Designing a nanobody against the DNA base-flipping protein YbaZ

The binder covers a surface of helices and loops, rich in arginine, on YbaZ from Ventosimonas gracilis. All structures here are computed, and the verdicts rest on predicted interface scores rather than on measured affinities.

The target sequence is MLRDKPLSESQLNERHLRLYAALAQIPPGCVMSYGELAQQAGLGRAARWVGRVLAQLPDDSRLPWHRILRADGRLGLPADSPSARKQCERLRSEGVLVENGRVKGFKQDAP

The starting nanobody is QVQLVESGGGLVQAGGSLRLSCAASGRTFSLDEMGWFRQAQGKEREFVATIFVDDGEKYYTNSVKGRFTISRDDATNTVYLQMNSLKPEDTAIYYCAADEEDSDDFDLLGDGYDYWGQGTQVTVSS

Structure prediction before any mutation:
Amino acid sequence: MLRDKPLSESQLNERHLRLYAALAQIPPGCVMSYGELAQQAGLGRAARWVGRVLAQLPDDSRLPWHRILRADGRLGLPADSPSARKQCERLRSEGVLVENGRVKGFKQDAP
Amino acid sequence: QVQLVESGGGLVQAGGSLRLSCAASGRTFSLDEMGWFRQAQGKEREFVATIFVDDGEKYYTNSVKGRFTISRDDATNTVYLQMNSLKPEDTAIYYCAADEEDSDDFDLLGDGYDYWGQGTQVTVSS
Repeated sequence: MLRDKPLSESQLNERHLRLYAALAQIPPGCVMSYGELAQQAGLGRAARWVGRVLAQLPDDSRLPWHRILRADGRLGLPADSPSARKQCERLRSEGVLVENGRVKGFKQDAP
Repeated sequence: QVQLVESGGGLVQAGGSLRLSCAASGRTFSLDEMGWFRQAQGKEREFVATIFVDDGEKYYTNSVKGRFTISRDDATNTVYLQMNSLKPEDTAIYYCAADEEDSDDFDLLGDGYDYWGQGTQVTVSS
């Protein structure tokens, strides 16, 4: 049956659900910035909140957190961290060029 | 403008506790996020904990989960960091940081936070 709680925690979780739905729509080989993801999820200019949420996802999450970049195409994680290395590996397996912690061609040379 | 003043640092034995405070003053109504970073001697600044003003959501770096608790008092615009079970590795200068809602980018190292305090030293002796 439906929840019997008053309007509270489930209402706060709607932002997480919107974020996850938007994130799940990004196909392999495609990338997006934290700010763009926030906008697509209907969250406005909430890039830092998006980044905090994504950083807490389990390493083995099926959600494509690895496809999210800083606005200039850099990874949002420290360059020598295990998680940044994993992000690079997953992006490269999808055909995305990553050099020196930056995705090549991201938003720099739009057609 | 917003000013941030940290307090509560000091010397404590391993296993001990400290409570840091960060009082925000000025045009604080526009703040969306407040939190704590730390920098040990010779290392890069690292994220410790943050709290979002509107929904109270809290985020922690893995090394402090279960030991540190961030909280905020709306009435006084003060953010606290309760640090329990302190280890020598927690020794650092702790900085309060705050940001307005207009965030278009993310960096785990704190790039893009609008306001920073001067820092308070925490030293944990073995």

Numbering is sequential along each chain, without an antibody scheme. Swaps are always in the binder, and each design is built on and compared with the running best, initially the starting nanobody.

What do D105S and L109F do in CDR3, where D105 salt-bridges the target's R70 and hydrogen-bonds to its A71 backbone, and L109 grazes its P78? The design is a poorer predicted binder. It has no reliable pose; losing the charge beside R70 may matter, but the swaps cannot be separated.

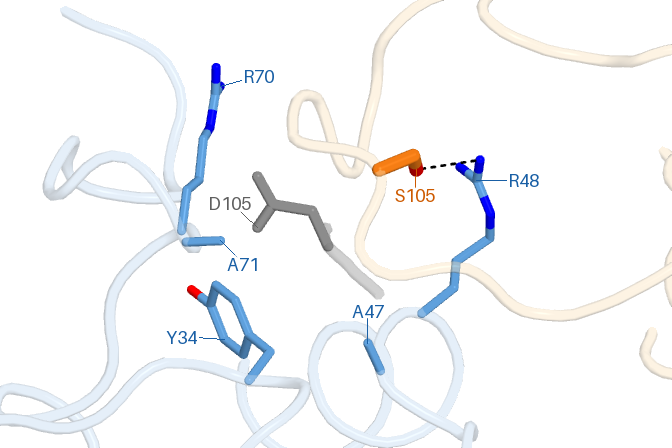
D105S near the target's R70 and A71, with the old side chain gray, the new one orange and target residues blue. These views use one predicted model apiece and draw its polar contacts as dashes; the text counts only contacts that most of the models share.

How does Y113F fare, given that this CDR3 tyrosine lies against the target's R48 and hydrogen-bonds to its R52? It is expected to enhance affinity and joins the running best. The phenylalanine only brushes R52, so the contacts do not explain the gain.

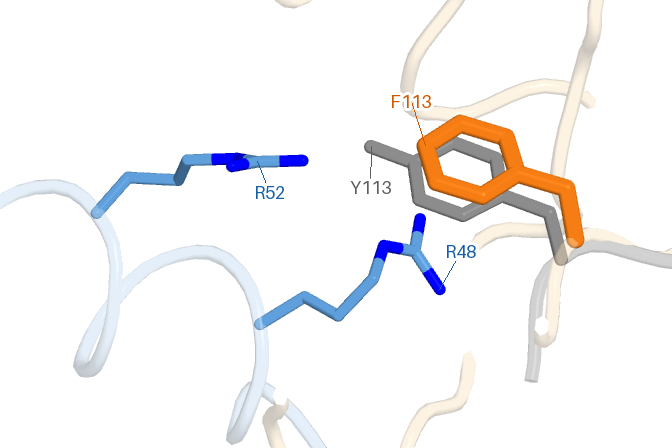
Y113F with the target's R48 and R52.

What about D102K, at a CDR3 aspartate that salt-bridges the target's R45? The swap is predicted to be strongly deleterious. No dependable pose emerges, plausibly because lysine repels the arginine that aspartate attracts.

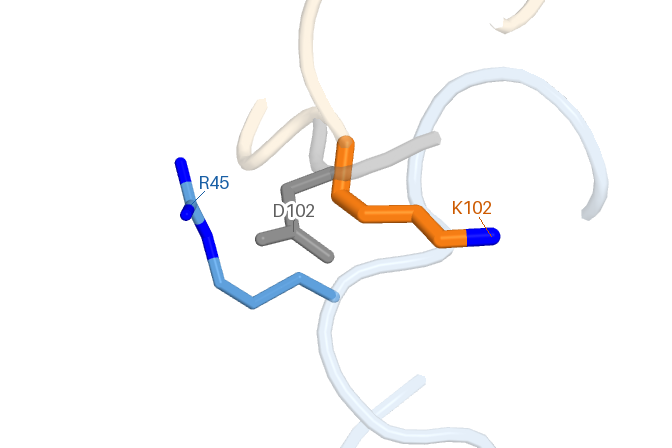
D102K beside the target's R45.

In CDR2, F52 rests on the target's W49 and R52, so what follows from F52W? Predicted binding diminishes sharply. The model cannot place the binder with confidence, and the larger ring may fit this spot poorly.

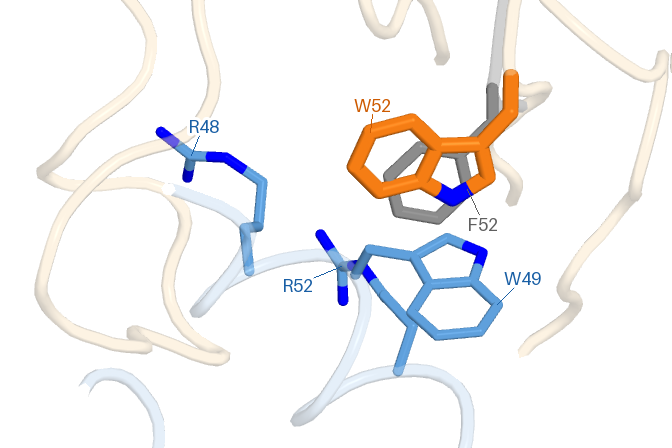
F52W with the target's R48, W49 and R52.

What if F52I replaces that ring while S103R replaces a CDR3 serine hydrogen-bonded to the target's backbone at R45, A47 and R48? The design is far inferior by the score. Its pose is uncertain, and either the lost ring or a bulky cation among arginines could be responsible.

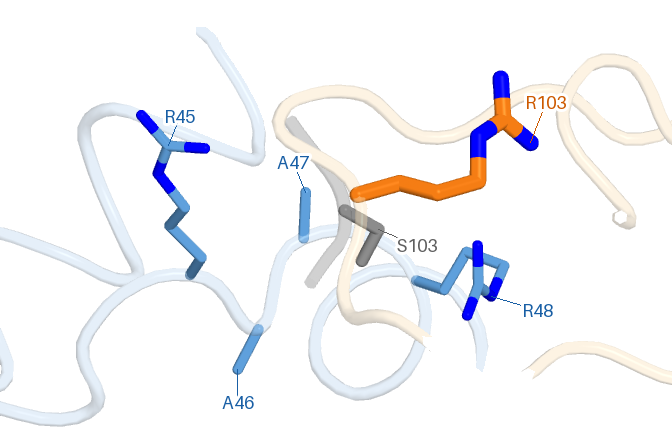
S103R with the target's R45, A46, A47 and R48.

How does F52L do alongside F113Q, which replaces the ring brushing the target's R52? This is a much poorer predicted binder, with no trustworthy pose. Every replacement of binder F52 fares badly, suggesting that phenylalanine's size and flat shape suit the site, though only F52W is tested alone.

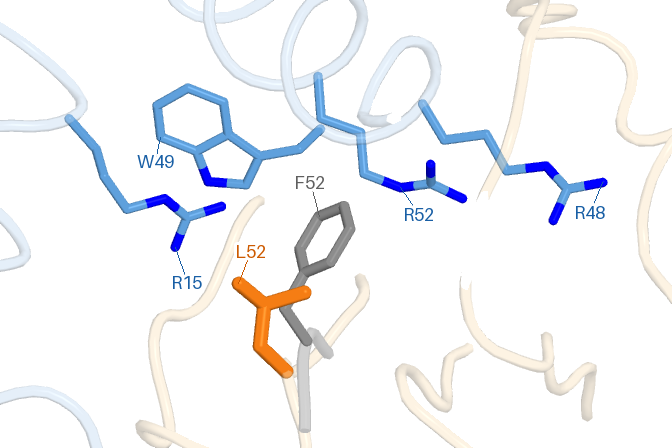
F52L with the target's R15, R48, W49 and R52.

And S103R with F113L, changing the backbone-bonded serine and that same lightly touching ring? The pair is expected to reduce affinity. R103 only skims the target's R45 and R48, and L113 has no steady contact. Binder D102 picks up backbone bonds, but it and D104 lose their salt bridges to R45, suggesting that arginine unsettles this stretch.

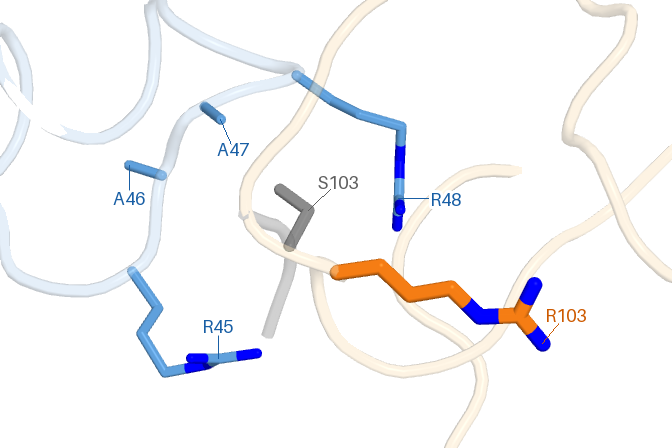
S103R and the target's stretch from R45 to R48.

What comes of D104N, at another CDR3 aspartate salt-bridged to the target's R45? It is predicted to diminish binding greatly, and no firm pose is found. Asparagine is similar in size but neutral, which points to the charge as what matters.

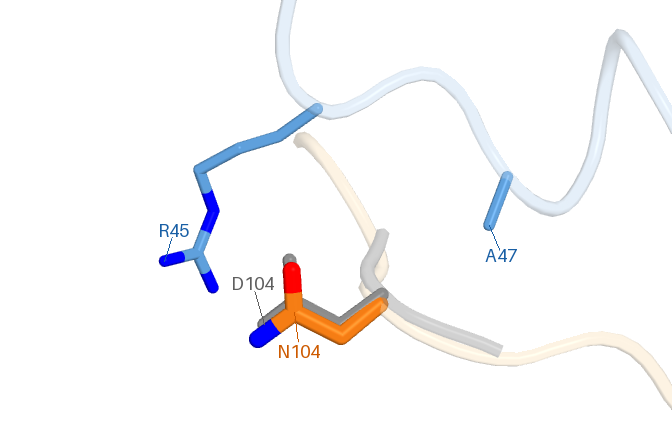
D104N beside the target's R45 and A47.

What happens with S103T and L109I, where the serine bonds to the target's backbone and the leucine now rests on its P78? The pair is predicted to be highly deleterious. The binder's placement is unresolved; both new side chains branch near the backbone, and either might strain the loop.

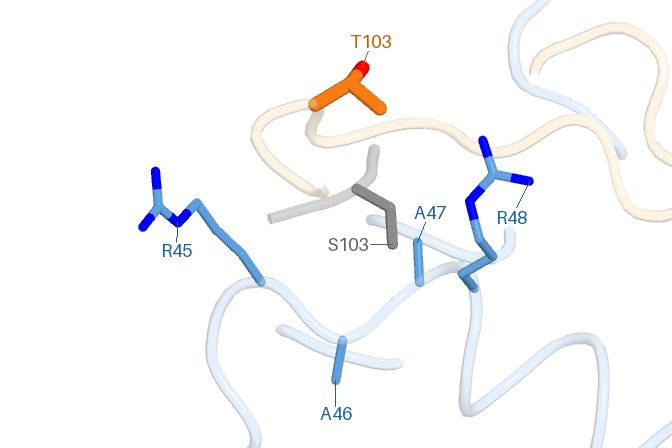
S103T with the target's R45, A46, A47 and R48.

How do D54R and L109N fare, replacing a CDR2 aspartate that grazes the target's P6 and L7 and the leucine on its P78? The design is a much better predicted binder and becomes the running best, keeping both swaps. R54 forms a backbone-to-backbone hydrogen bond with the target's L7, while N109 only brushes P78. Binder D111 gains a salt bridge to the target's R70 and G112 a backbone bond to its R48, though D107 loses packing on R70. Both loops may sit better, but neither swap can be credited alone.

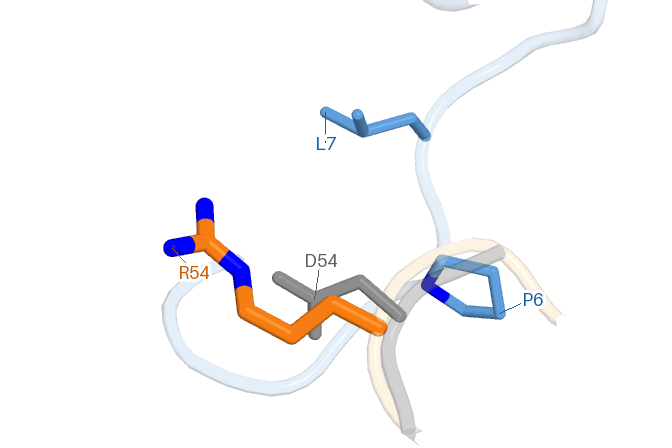
D54R beside the target's P6 and L7.

What does D105Y do to the aspartate holding the target's R70 and the backbone of A71? It is expected to reduce affinity substantially. Tyrosine lies against both residues without the salt bridge or hydrogen bond. Despite new contacts elsewhere, binder D102 loses its salt bridge and S103 its backbone-to-backbone bonds. Together with the D105S design, this suggests that the position needs its charge.

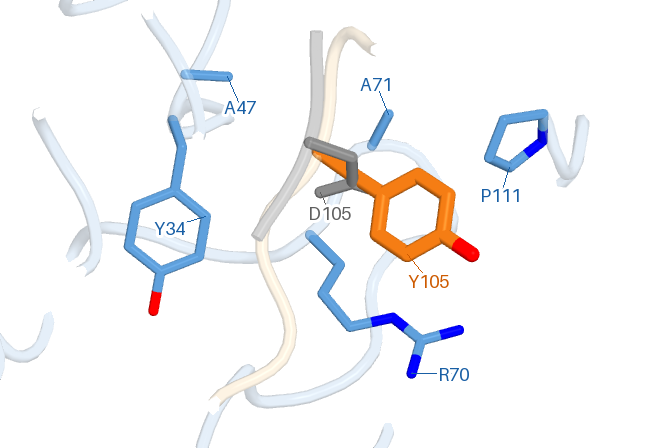
D105Y with the target's Y34, A47, R70, A71 and P111.

What of L108E with N109K, where L108 makes backbone bonds to the target's R52 and G76 and lies on its L77 and P78, and N109 brushes P78? The result is far inferior by the score. E108 keeps these contacts except the R52 bond, K109 touches nothing steadily, and binder D111 loses the target's R70. Charge may suit this nonpolar patch poorly, though either swap could be the cause.

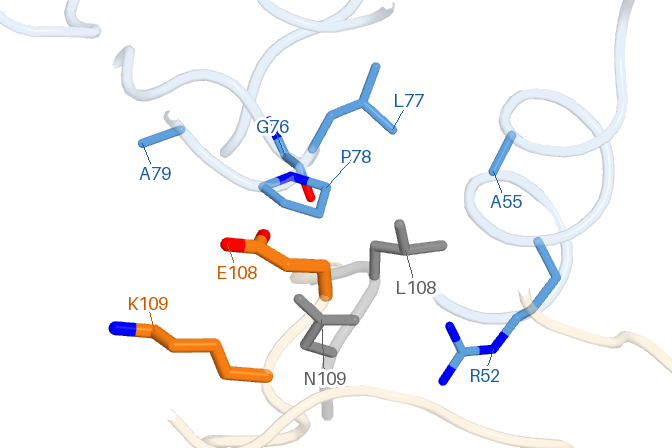
L108E and N109K near the target's R52, G76, L77 and P78.

In CDR2, T50 hydrogen-bonds to the target's R52, so how does T50Y compare? It is a much poorer predicted binder. Tyrosine keeps the bond and adds packing, but binder E57 loses its bond to the target's W49, and framework Y60 and K65 lose theirs to its Q56. The extra bulk probably shifts this edge of the interface.

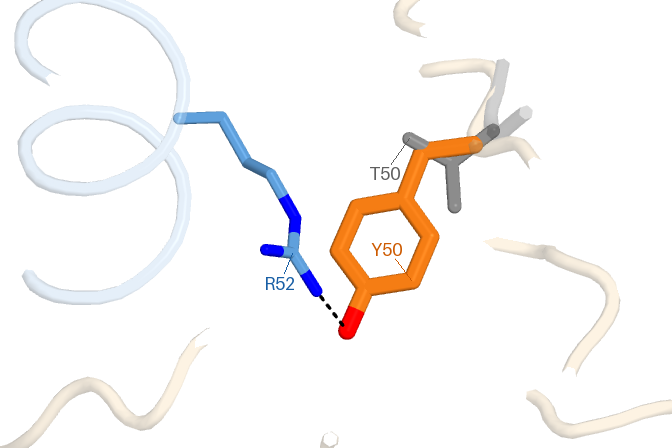
T50Y beside the target's R52.

What follows from E57V, at a CDR2 glutamate that lies on the target's L12 and hydrogen-bonds to its H16 and W49? Predicted binding diminishes markedly. Valine merely grazes the target's Q56, and the framework bonds to Q56 vanish. A short nonpolar side chain cannot supply glutamate's hydrogen bonds, which likely explains the drop.

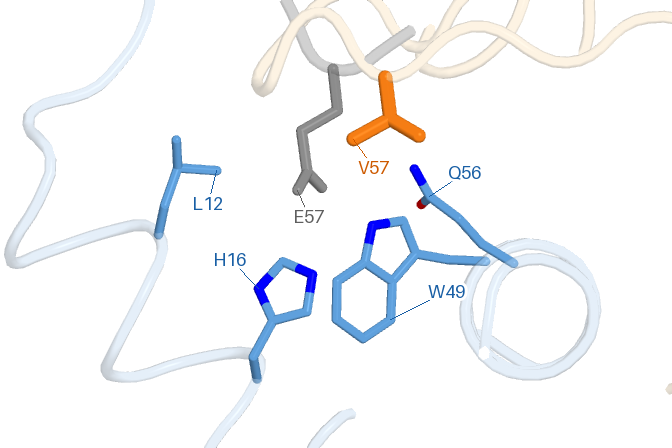
E57V with the target's L12, H16, W49 and Q56.

With F113 now resting on the target's R48, what does F113Y do? It is predicted to be deleterious. Tyrosine keeps that packing and restores the hydrogen bond to the target's R52. Phenylalanine thus leads in both backgrounds, perhaps because the bond does not repay the cost of stripping water from the hydroxyl.

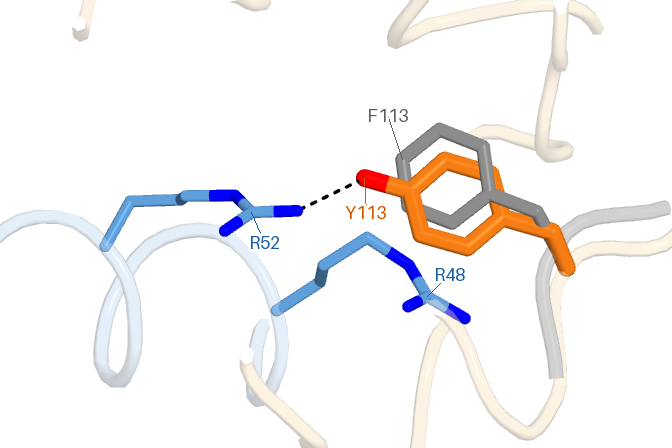
F113Y with the target's R48 and R52.

What about D102N with N109Y, changing a salt-bridge partner of the target's R45 and the asparagine brushing its P78? The pair is expected to reduce affinity greatly. N102 touches R45 without the salt bridge, Y109 rests on P78, and binder D111 and G112 lose their links to the target's R70 and R48. Lost charge, a displaced loop or both may be responsible.

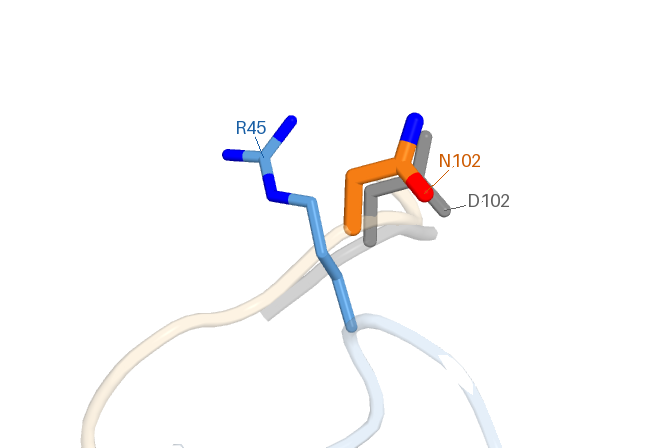
D102N beside the target's R45.

How do F106V and F113W fare, when F106 nestles among the target's Y34, R48, G51 and R52 and F113 lies on R48? The design is far inferior by the score. No convincing pose forms; valine may leave a gap, or tryptophan may crowd its site.

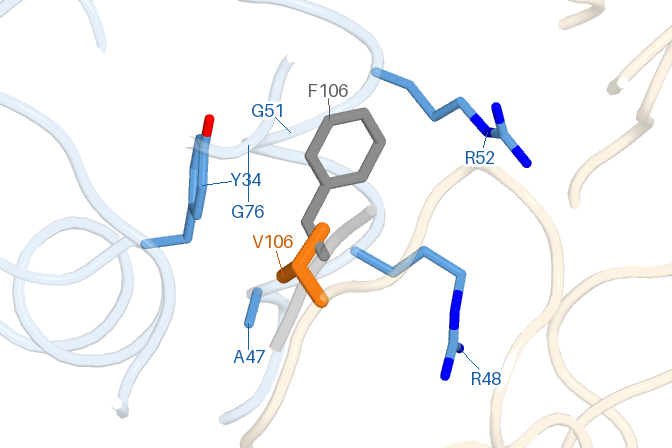
F106V with the target's Y34, A47, R48, G51, R52 and G76.

And E57D with D104P, altering the glutamate bonded to the target's H16 and W49 and an aspartate paired with its R45? They are predicted to be severely deleterious. D57 only skims W49, probably lacking the reach. P104 grazes the target's G35 and A47 and may distort the loop, since binder D102 loses its salt bridge and S103 its bonds to A47. Each swap's share is unknown.

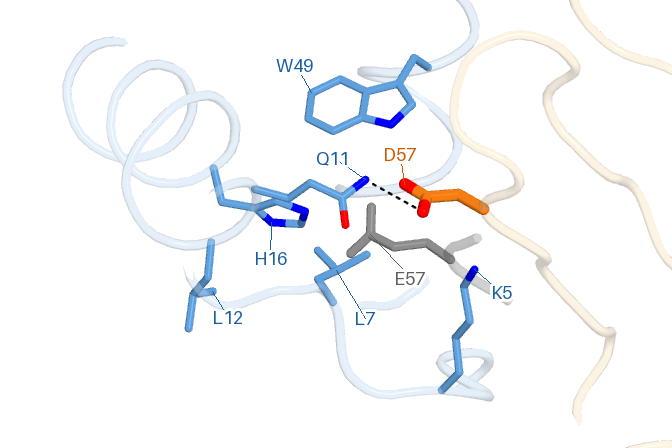
E57D with the target's L7, L12, H16 and W49.

The best design overall carries D54R, L109N and Y113F. It is a much better predicted binder than the start, and its interface is modelled with confidence.

Its sequence is QVQLVESGGGLVQAGGSLRLSCAASGRTFSLDEMGWFRQAQGKEREFVATIFVRDGEKYYTNSVKGRFTISRDDATNTVYLQMNSLKPEDTAIYYCAADEEDSDDFDLNGDGFDYWGQGTQVTVSS

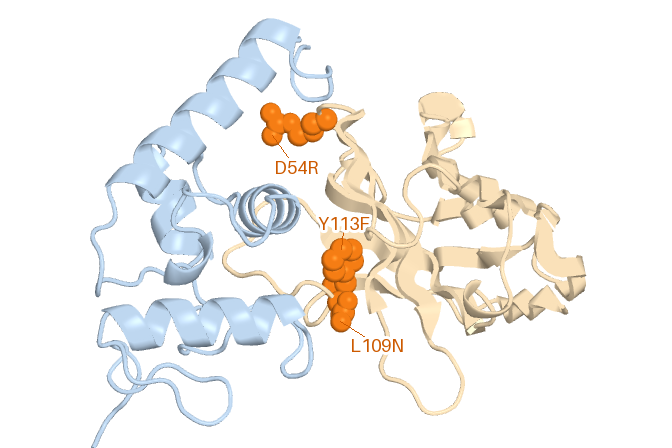
The final complex, with the target pale blue, the binder pale orange and the side chains that differ from the start as orange spheres.

Against this target, the predictions favor an acidic CDR3: D102 and D104 for the target's R45, D99 for its R48, and D105, D107 and D111 for its R70, although D99, D107 and D111 are never varied. They favor phenylalanine at binder positions 52, 106 and 113, around the target's R48, W49 and R52, and leucine at 108 against its L77 and P78. Small polar side chains suit binder positions 50 and 103, and glutamate at 57 reaches the target's H16 and W49. R54 and N109 are favored as a pair. The predictions argue against neutralizing or reversing the tested aspartates, shortening E57, enlarging T50, F52 or S103, and adding a hydroxyl to F113.